Scientist: How does a nanobody grip a surface where charged arginines and carboxylates lie among prolines and aromatic rings? Covering nonpolar groups is generally favorable, but a charge stripped of water needs a partner.

Colleague: That is the problem at this site on an ABM domain-containing protein from Pseudomonadota, which spans helices, strands and loops. All the structures and outcomes we discuss are computed predictions, and none is a laboratory measurement.

Scientist: The target sequence is: MARVTIVRYTTKPERADENEALSRAVFSELHEKKPAGIAYGLFKEPDGVSFVHVFVNLAEDSSDAVTELPTFKAFEKSIRERCSTPPTPTRLRADLIDSYGLQ

The starting nanobody is: QVQLQESGGGLVQPGGSLRLSCAASGFTVYWEEMYWVRQAPEKGLEWVSTIKPGSGATYYADSVKGRFTVSRDNAKNTLYLQMNSLKPEDAAQYYCAKPKSQLSSDPDIYRGQGTQVTVSS

Backbone model:
Amino acid sequence: MARVTIVRYTTKPERADENEALSRAVFSELHEKKPAGIAYGLFKEPDGVSFVHVFVNLAEDSSDAVTELPTFKAFEKSIRERCSTPPTPTRLRADLIDSYGLQ
Amino acid sequence: QVQLQESGGGLVQPGGSLRLSCAASGFTVYWEEMYWVRQAPEKGLEWVSTIKPGSGATYYADSVKGRFTVSRDNAKNTLYLQMNSLKPEDAAQYYCAKPKSQLSSDPDIYRGQGTQVTVSS
Repeated sequence: MARVTIVRYTTKPERADENEALSRAVFSELHEKKPAGIAYGLFKEPDGVSFVHVFVNLAEDSSDAVTELPTFKAFEKSIRERCSTPPTPTRLRADLIDSYGLQ
Repeated sequence: QVQLQESGGGLVQPGGSLRLSCAASGFTVYWEEMYWVRQAPEKGLEWVSTIKPGSGATYYADSVKGRFTVSRDNAKNTLYLQMNSLKPEDAAQYYCAKPKSQLSSDPDIYRGQGTQVTVSS
């Protein structure tokens, strides 16, 4: 089954640019390493401070190619300090029916 | 420095009740997704319940739904599991847990030493 994870949170206004910069470092590492079997999107809502991570992981084992990256560990290290609301995950296991834009 | 200490286990008759406690230190339970998990002899860990960070929305395994209630006291930094209508199949070592990463799809967990729940006729 695929692992689908959606994480929502709001940053403190003065920490939103930092959150985005740390996130861009993660995506730079992903574009370099190109791990297979994942899809990941990060969105900033119109208020400029609310963020939505959408992860899809197709690996059959417990591995997580995104969150094991050094840049992701750096992003995550201070996330609670950057936030005004706790990062809140929704974790799903589901069979992939189809996708568009993955790969 | 993450520490979790479970307590409140014991021996109870079928249909009885127990309340488990989990004292947390090194982090704030309000900011974490917290779990109760259990392990019967020679079985793997079984997820029992989740309480979400912030709002505190709760979720339960089908096998315990309607009988167990997870809650927290943010001022005491403590997680609870109220277990009612206990059945022999509920007998297990119970652990409170938190993910090592809030954003990982299948995170490793921190857990305590556990507390034993025994249900005997």

Numbering runs sequentially along each chain, without an antibody scheme, and each design is built from and compared with the best design so far. What does L103N do, in the binder's CDR3 loop?

Colleague: Predicted binding is far weaker. Leu103 lies against the target's Val7, His53, Phe72 and Glu76, whereas the asparagine variant cannot be placed reliably. A polar amide probably suits this largely nonpolar patch poorly. Leucine stays.

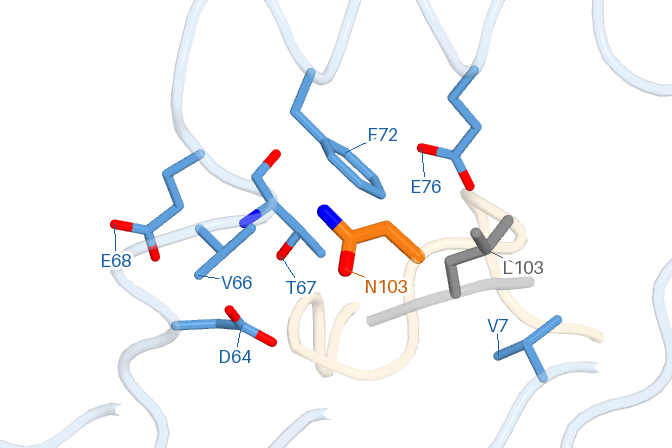
L103N laid onto the earlier pose near target Val7, Phe72 and Glu76, with the old side chain gray, the new one orange and target residues blue. Throughout, dashed lines are the polar contacts of just the one model drawn; the text counts only contacts that most of the models share.

Scientist: What about Q102L, next door?

Colleague: It comes out ahead in the prediction and becomes the best design so far. Gln102 rests against target Arg80; leucine instead meets target Pro87 and Pro89, keeping the backbone hydrogen bonds to Glu76 and Arg91. The proline rings plausibly favor a hydrocarbon neighbor. Binder Ser105 also gains a hydrogen bond to target Asn57.

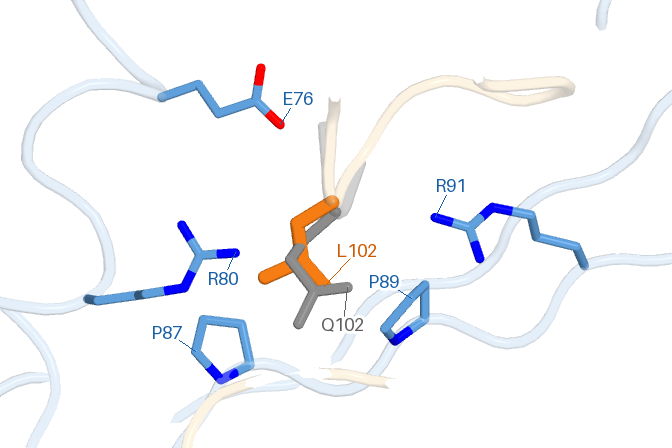
Q102L with target Glu76, Arg80, Pro87, Pro89 and Arg91.

Scientist: And L102V at the same position?

Colleague: That is predicted to be harmless, with no clear gain. Valine keeps the same backbone hydrogen bonds and still reaches target Pro87 and Pro89, suggesting that a smaller aliphatic side chain can do this job. Leu102 is retained.

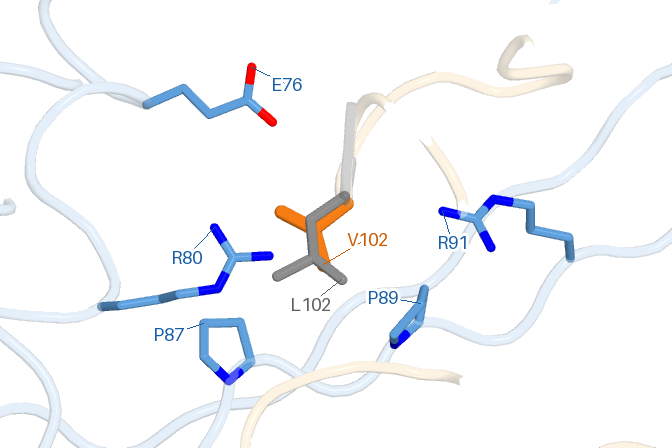
L102V with target Glu76, Pro87, Pro89 and Arg91.

Scientist: How does E32Q/P53R fare, in CDR1 and CDR2?

Colleague: Predicted affinity is far lower, and neither substitution is kept. Binder Glu32 forms a salt bridge with target Arg80, and binder Pro53 sits against target Pro86 and Thr88. The variant has no dependable modelled arrangement. Removing an acid and adding a positive charge near an arginine-rich surface could both hurt, but this design cannot separate them.

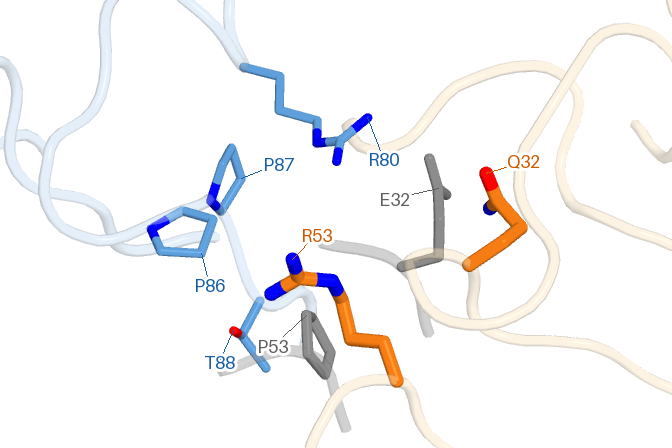
E32Q/P53R with target Arg80, Pro86, Pro87 and Thr88.

Scientist: What happens with G54L/L103D, in CDR2 and CDR3?

Colleague: The pair is predicted to be very harmful and is dropped. Beforehand, Gly54 only grazes target Pro86, while Leu103 contacts target Val7, Phe72, Phe75 and Glu76. Afterward, the binder's placement is uncertain. Burying aspartate beside aromatic rings and another acid is probably costly, although the added bulk at position 54 may contribute.

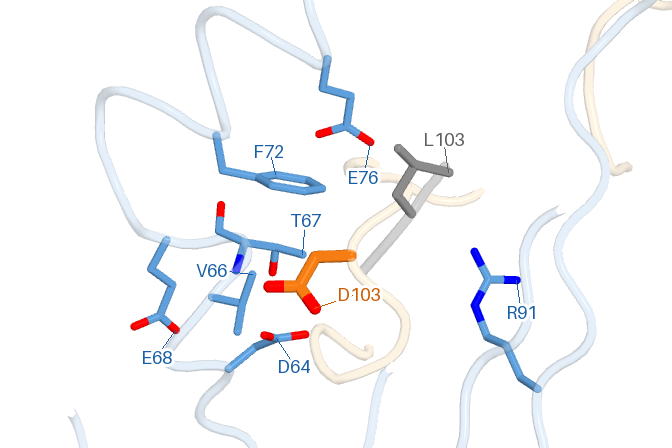
L103D laid onto the earlier pose near target Asp64, Phe72 and Glu76.

Scientist: And S105T/P107A, further along CDR3?

Colleague: Predicted binding is stronger, so both are carried forward. Ser105 hydrogen-bonds to target Arg3, Asn57 and Asp64; threonine simply leans on Arg3. Pro107 touches target Arg91, while alanine has no lasting contact. Elsewhere, binder Pro99 now meets target Arg91, binder Ser101 meets target Thr67, and binder Leu103 trades target Val7 for Tyr40. The local losses don't explain the gain, so perhaps the loop settles better as a whole.

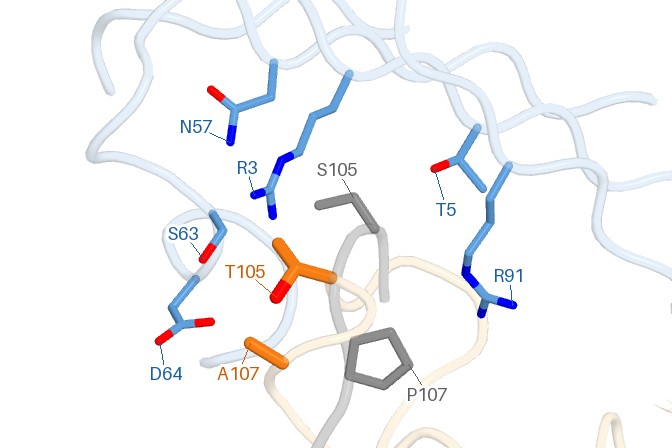
S105T/P107A with target Arg3, Asn57, Asp64 and Arg91.

Scientist: What does Y35E do, at the end of CDR1?

Colleague: It falls behind in the prediction, so tyrosine stays. Tyr35 hydrogen-bonds to target Arg91, but the shorter glutamate finds no steady partner despite its complementary charge. Binder Thr105 gains a hydrogen bond to target Asp61, while binder Trp31 and Leu102 lose target Cys83 and Pro89, respectively. The ring may help support the surrounding loops.

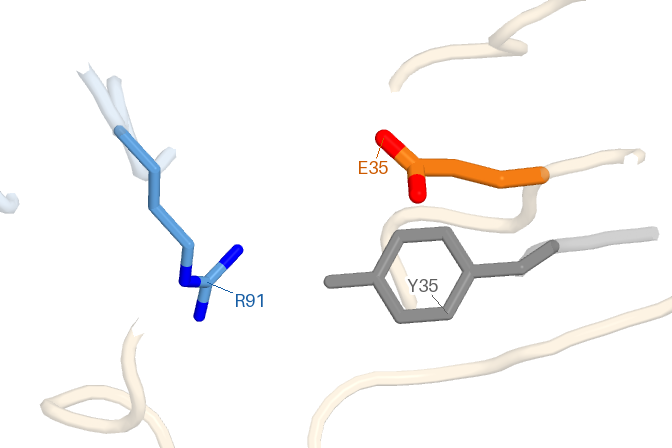
Y35E with target Arg91.

Scientist: How about W31S/L102S, in CDR1 and CDR3?

Colleague: Predicted affinity drops sharply, and the pair is set aside. Trp31 spreads across target Arg80, Cys83, Thr85, Pro86 and Pro87, and Leu102 fits against target Val7, Ile79, Pro87 and Pro89. With the serines, no convincing complex emerges. Small polar side chains presumably cannot replace so much nonpolar surface, though each one's share of the loss is unknown.

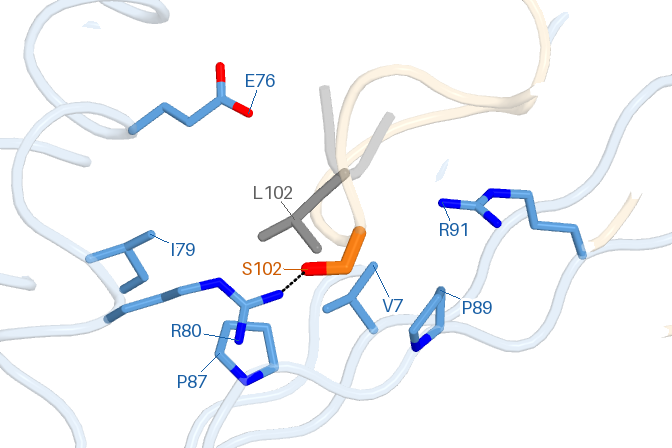
L102S with target Val7, Ile79, Pro87 and Pro89.

Scientist: What about P53V in CDR2?

Colleague: Binding is predicted to be weaker. Proline nestles against target Pro86 and Thr88, whereas valine only skims Pro87 and Pro89. Binder Tyr30 also loses target Pro86, and binder Trp31 loses target Cys83 and Thr85. Proline's rigid ring may hold a turn that helps seat neighboring CDR1, and it is kept.

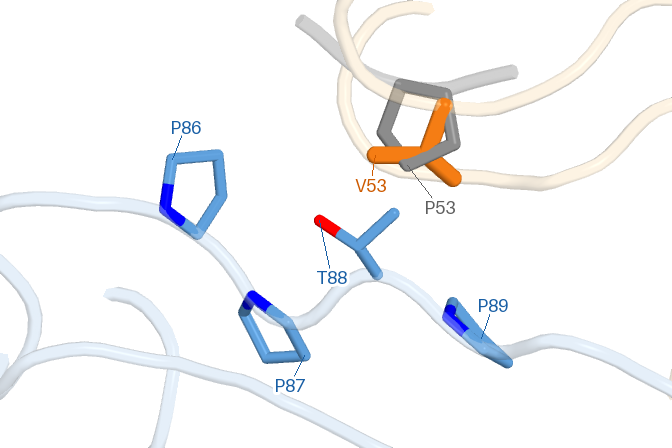
P53V with target Pro86, Pro87, Thr88 and Pro89.

Scientist: And W31Y, one aromatic for another?

Colleague: It is predicted to be harmful. Tyrosine keeps the backbone hydrogen bond to target Arg80 and still lies against Arg80 and Pro86, but gives up Cys83, Thr85 and Pro87. Binder Ser101 also loses its hydrogen bond to target Glu76. Tryptophan stays; its broader ring system seems to cover this target loop better.

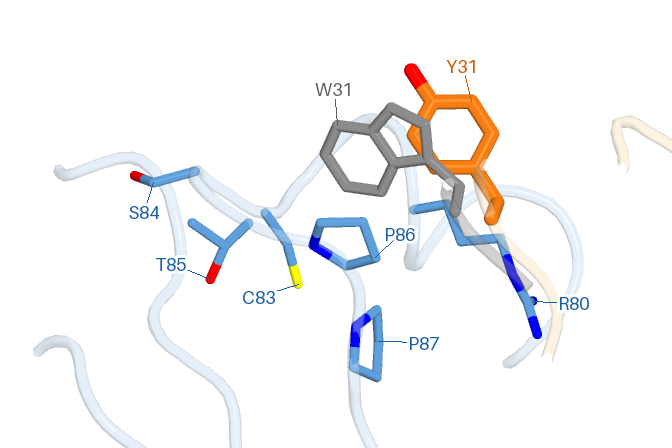
W31Y with target Arg80, Cys83, Thr85, Pro86 and Pro87.

Scientist: What does L103Y give in CDR3?

Colleague: Lower predicted affinity, so leucine remains. Leu103 here touches target Tyr40, Phe55 and Phe72. Tyrosine reaches target Thr5, Val7, His53, Phe55, Thr67 and Phe72 and hydrogen-bonds to His53, while binder Ser101 loses target Thr67. These wider contacts don't explain the decline. Possibly the larger, stiffer side chain fits only at some cost to the loop.

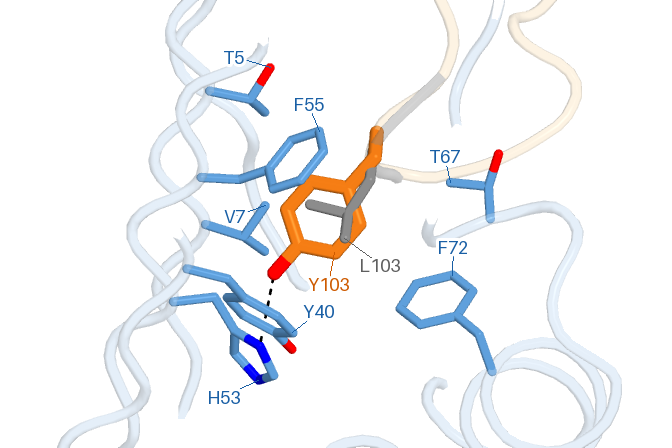
L103Y with target Tyr40, His53, Phe55 and Phe72.

Scientist: How does W31L/G54L do, in CDR1 and CDR2?

Colleague: This design comes out behind in the prediction and is not kept. Of tryptophan's target partners, Leu31 retains only Pro86. Leu54 rests on target Thr88, where glycine merely brushed Pro86. Binder Tyr30 loses target Pro86, and hydrogen bonds vanish from binder Tyr35 to target Arg91 and from binder Lys52 to the target's Pro89 backbone. Losing the broad ring is a plausible cause, but the substitutions aren't separated.

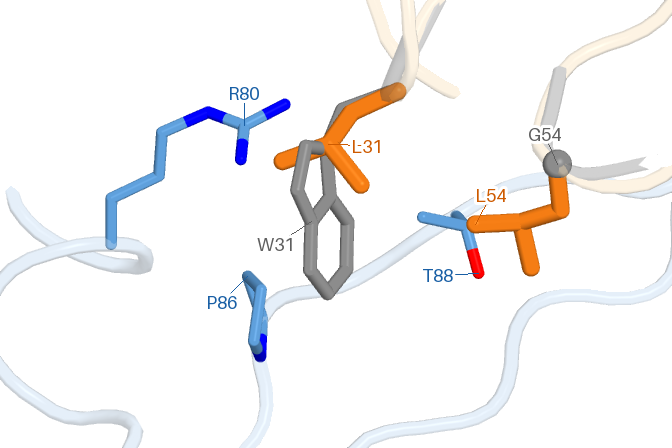
W31L/G54L with the old binder laid onto the new pose, near target Arg80, Pro86 and Thr88.

Scientist: And S101G in CDR3?

Colleague: Predicted binding weakens, so serine is retained. Glycine preserves the backbone hydrogen bond to target Arg91 but loses serine's hydrogen bond to Glu76 and its contact with Thr67. Binder Tyr35, Pro53 and Leu102 also lose target Arg91, Thr88 and Ile79, respectively. The hydroxyl probably helps tether CDR3 to the target's helix, and glycine may loosen the loop too.

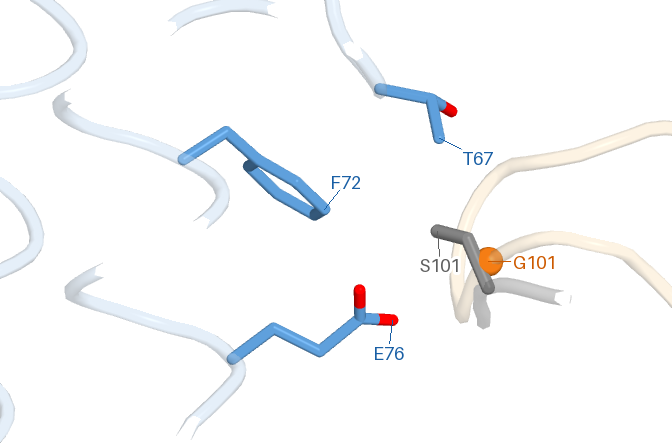
S101G with target Thr67, Phe72 and Glu76.

Scientist: What about T105S, returning that position to serine?

Colleague: Predicted affinity is higher, making this the best design so far. Both residues lie against target Arg3, but serine adds a hydrogen bond to Arg93, while binder Tyr35 loses its bond to target Arg91. That trade doesn't clearly explain the gain; threonine's branch near the backbone may suit the loop less well. The result also suggests that P107A supplies the benefit in S105T/P107A.

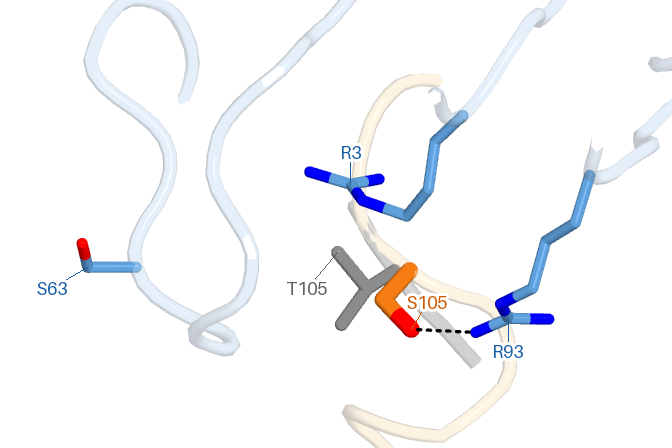
T105S with target Arg3, Ser63 and Arg93.

Scientist: What does E32Q do alone?

Colleague: On its own it is predicted to be harmful. Glu32 lies along target Arg80 and forms a salt bridge with it, while glutamine makes only glancing contact. Since the side chains are similar in size, the missing charge is the likely cause. Glutamate stays.

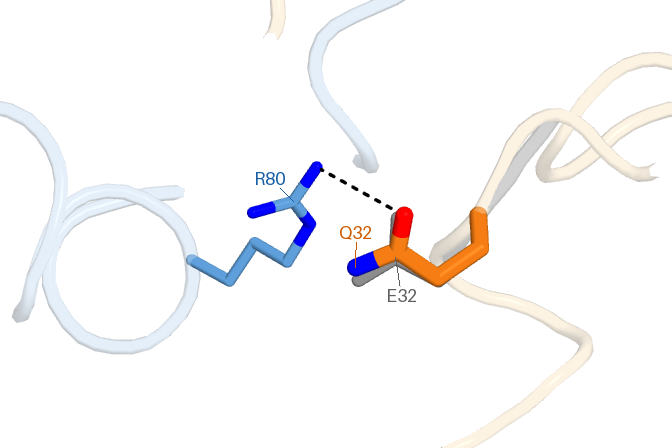
E32Q with target Arg80.

Scientist: How about S105W in CDR3?

Colleague: Predicted binding is about the same, and serine is kept. Tryptophan covers target Arg3, Val4, Arg91, Leu92 and Arg93, and hydrogen-bonds to Thr5 in place of Arg93. Binder Tyr35 regains its bond to target Arg91, but binder Pro99 and Ser101 lose their contact and backbone bond with that arginine. Binder Leu103 swaps target Tyr40 for Val66. The gains and losses may simply cancel.

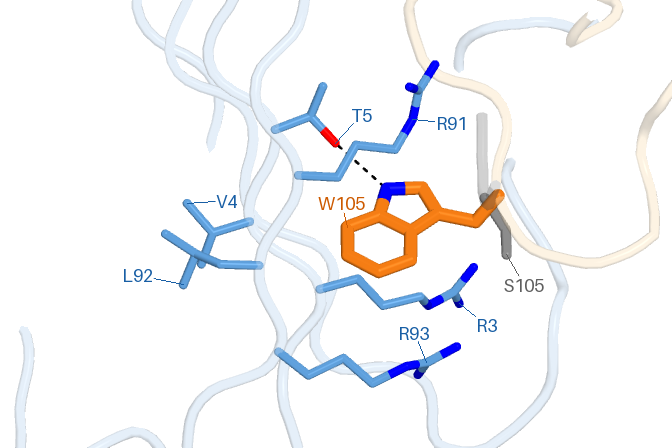
S105W with target Arg3, Val4, Thr5, Arg91, Leu92 and Arg93.

Scientist: And D106L beside it?

Colleague: The substitution is predicted to be harmless but no improvement, so aspartate remains. Asp106 touches target Arg91 and forms a salt bridge with Arg93; leucine has no persistent target contact. Binder Tyr35 recovers its hydrogen bond to target Arg91. That may compensate, or the salt bridge may be worth little once the cost of shedding water is paid.

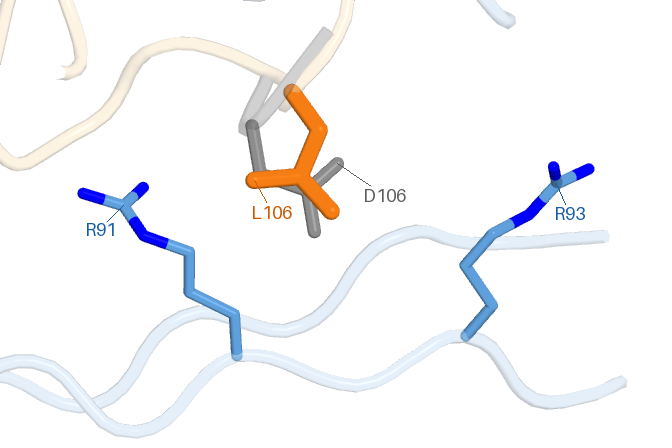
D106L with target Arg91 and Arg93.

Scientist: Which design ranks highest overall?

Colleague: The one carrying Q102L/P107A, with its original serine at position 105. It comes out far ahead of the start in the prediction, and its interface is modelled with confidence.

Its sequence is: QVQLQESGGGLVQPGGSLRLSCAASGFTVYWEEMYWVRQAPEKGLEWVSTIKPGSGATYYADSVKGRFTVSRDNAKNTLYLQMNSLKPEDAAQYYCAKPKSLLSSDADIYRGQGTQVTVSS

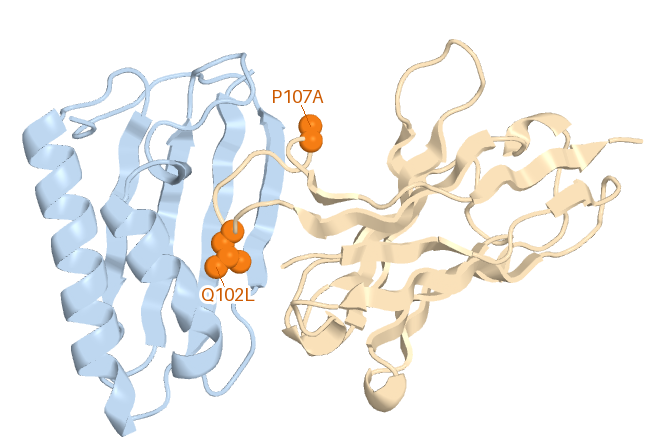
The whole final complex, with the target pale blue, the binder pale orange and the Q102L/P107A side chains as orange spheres.

Scientist: So what does this target want from a binder?

Colleague: The predictions favor an aliphatic center in CDR3. Leucine or valine at binder position 102 suits target Pro87 and Pro89, and leucine at 103 suits the patch around target Tyr40, Phe55 and Phe72. Alongside, they favor the binder's broad Trp31 and rigid Pro53 against the target loop around Pro86. Among polar residues, they favor an acid at binder position 32 facing target Arg80 and a small hydroxyl at 101 facing target Glu76.

Binder Glu33 pairs with target Arg91, and binder Lys52 bonds to the target's Pro89 backbone, though no substitution tests either. Tyrosine is preferred to glutamate at binder position 35, and alanine apparently to proline at 107, perhaps for loop shape. There is more freedom at 105, where serine and tryptophan rank alike although threonine trails serine, and at 106, which tolerates leucine.

The predictions argue against small polar or acidic residues at binder position 103, and less strongly against tyrosine there. They also disfavor shrinking the binder's Trp31, neutralizing its Glu32, replacing its Pro53 or removing the side chain of its Ser101. Extra contacts alone do not ensure stronger predicted binding: a side chain has to suit its patch without unsettling its neighbors.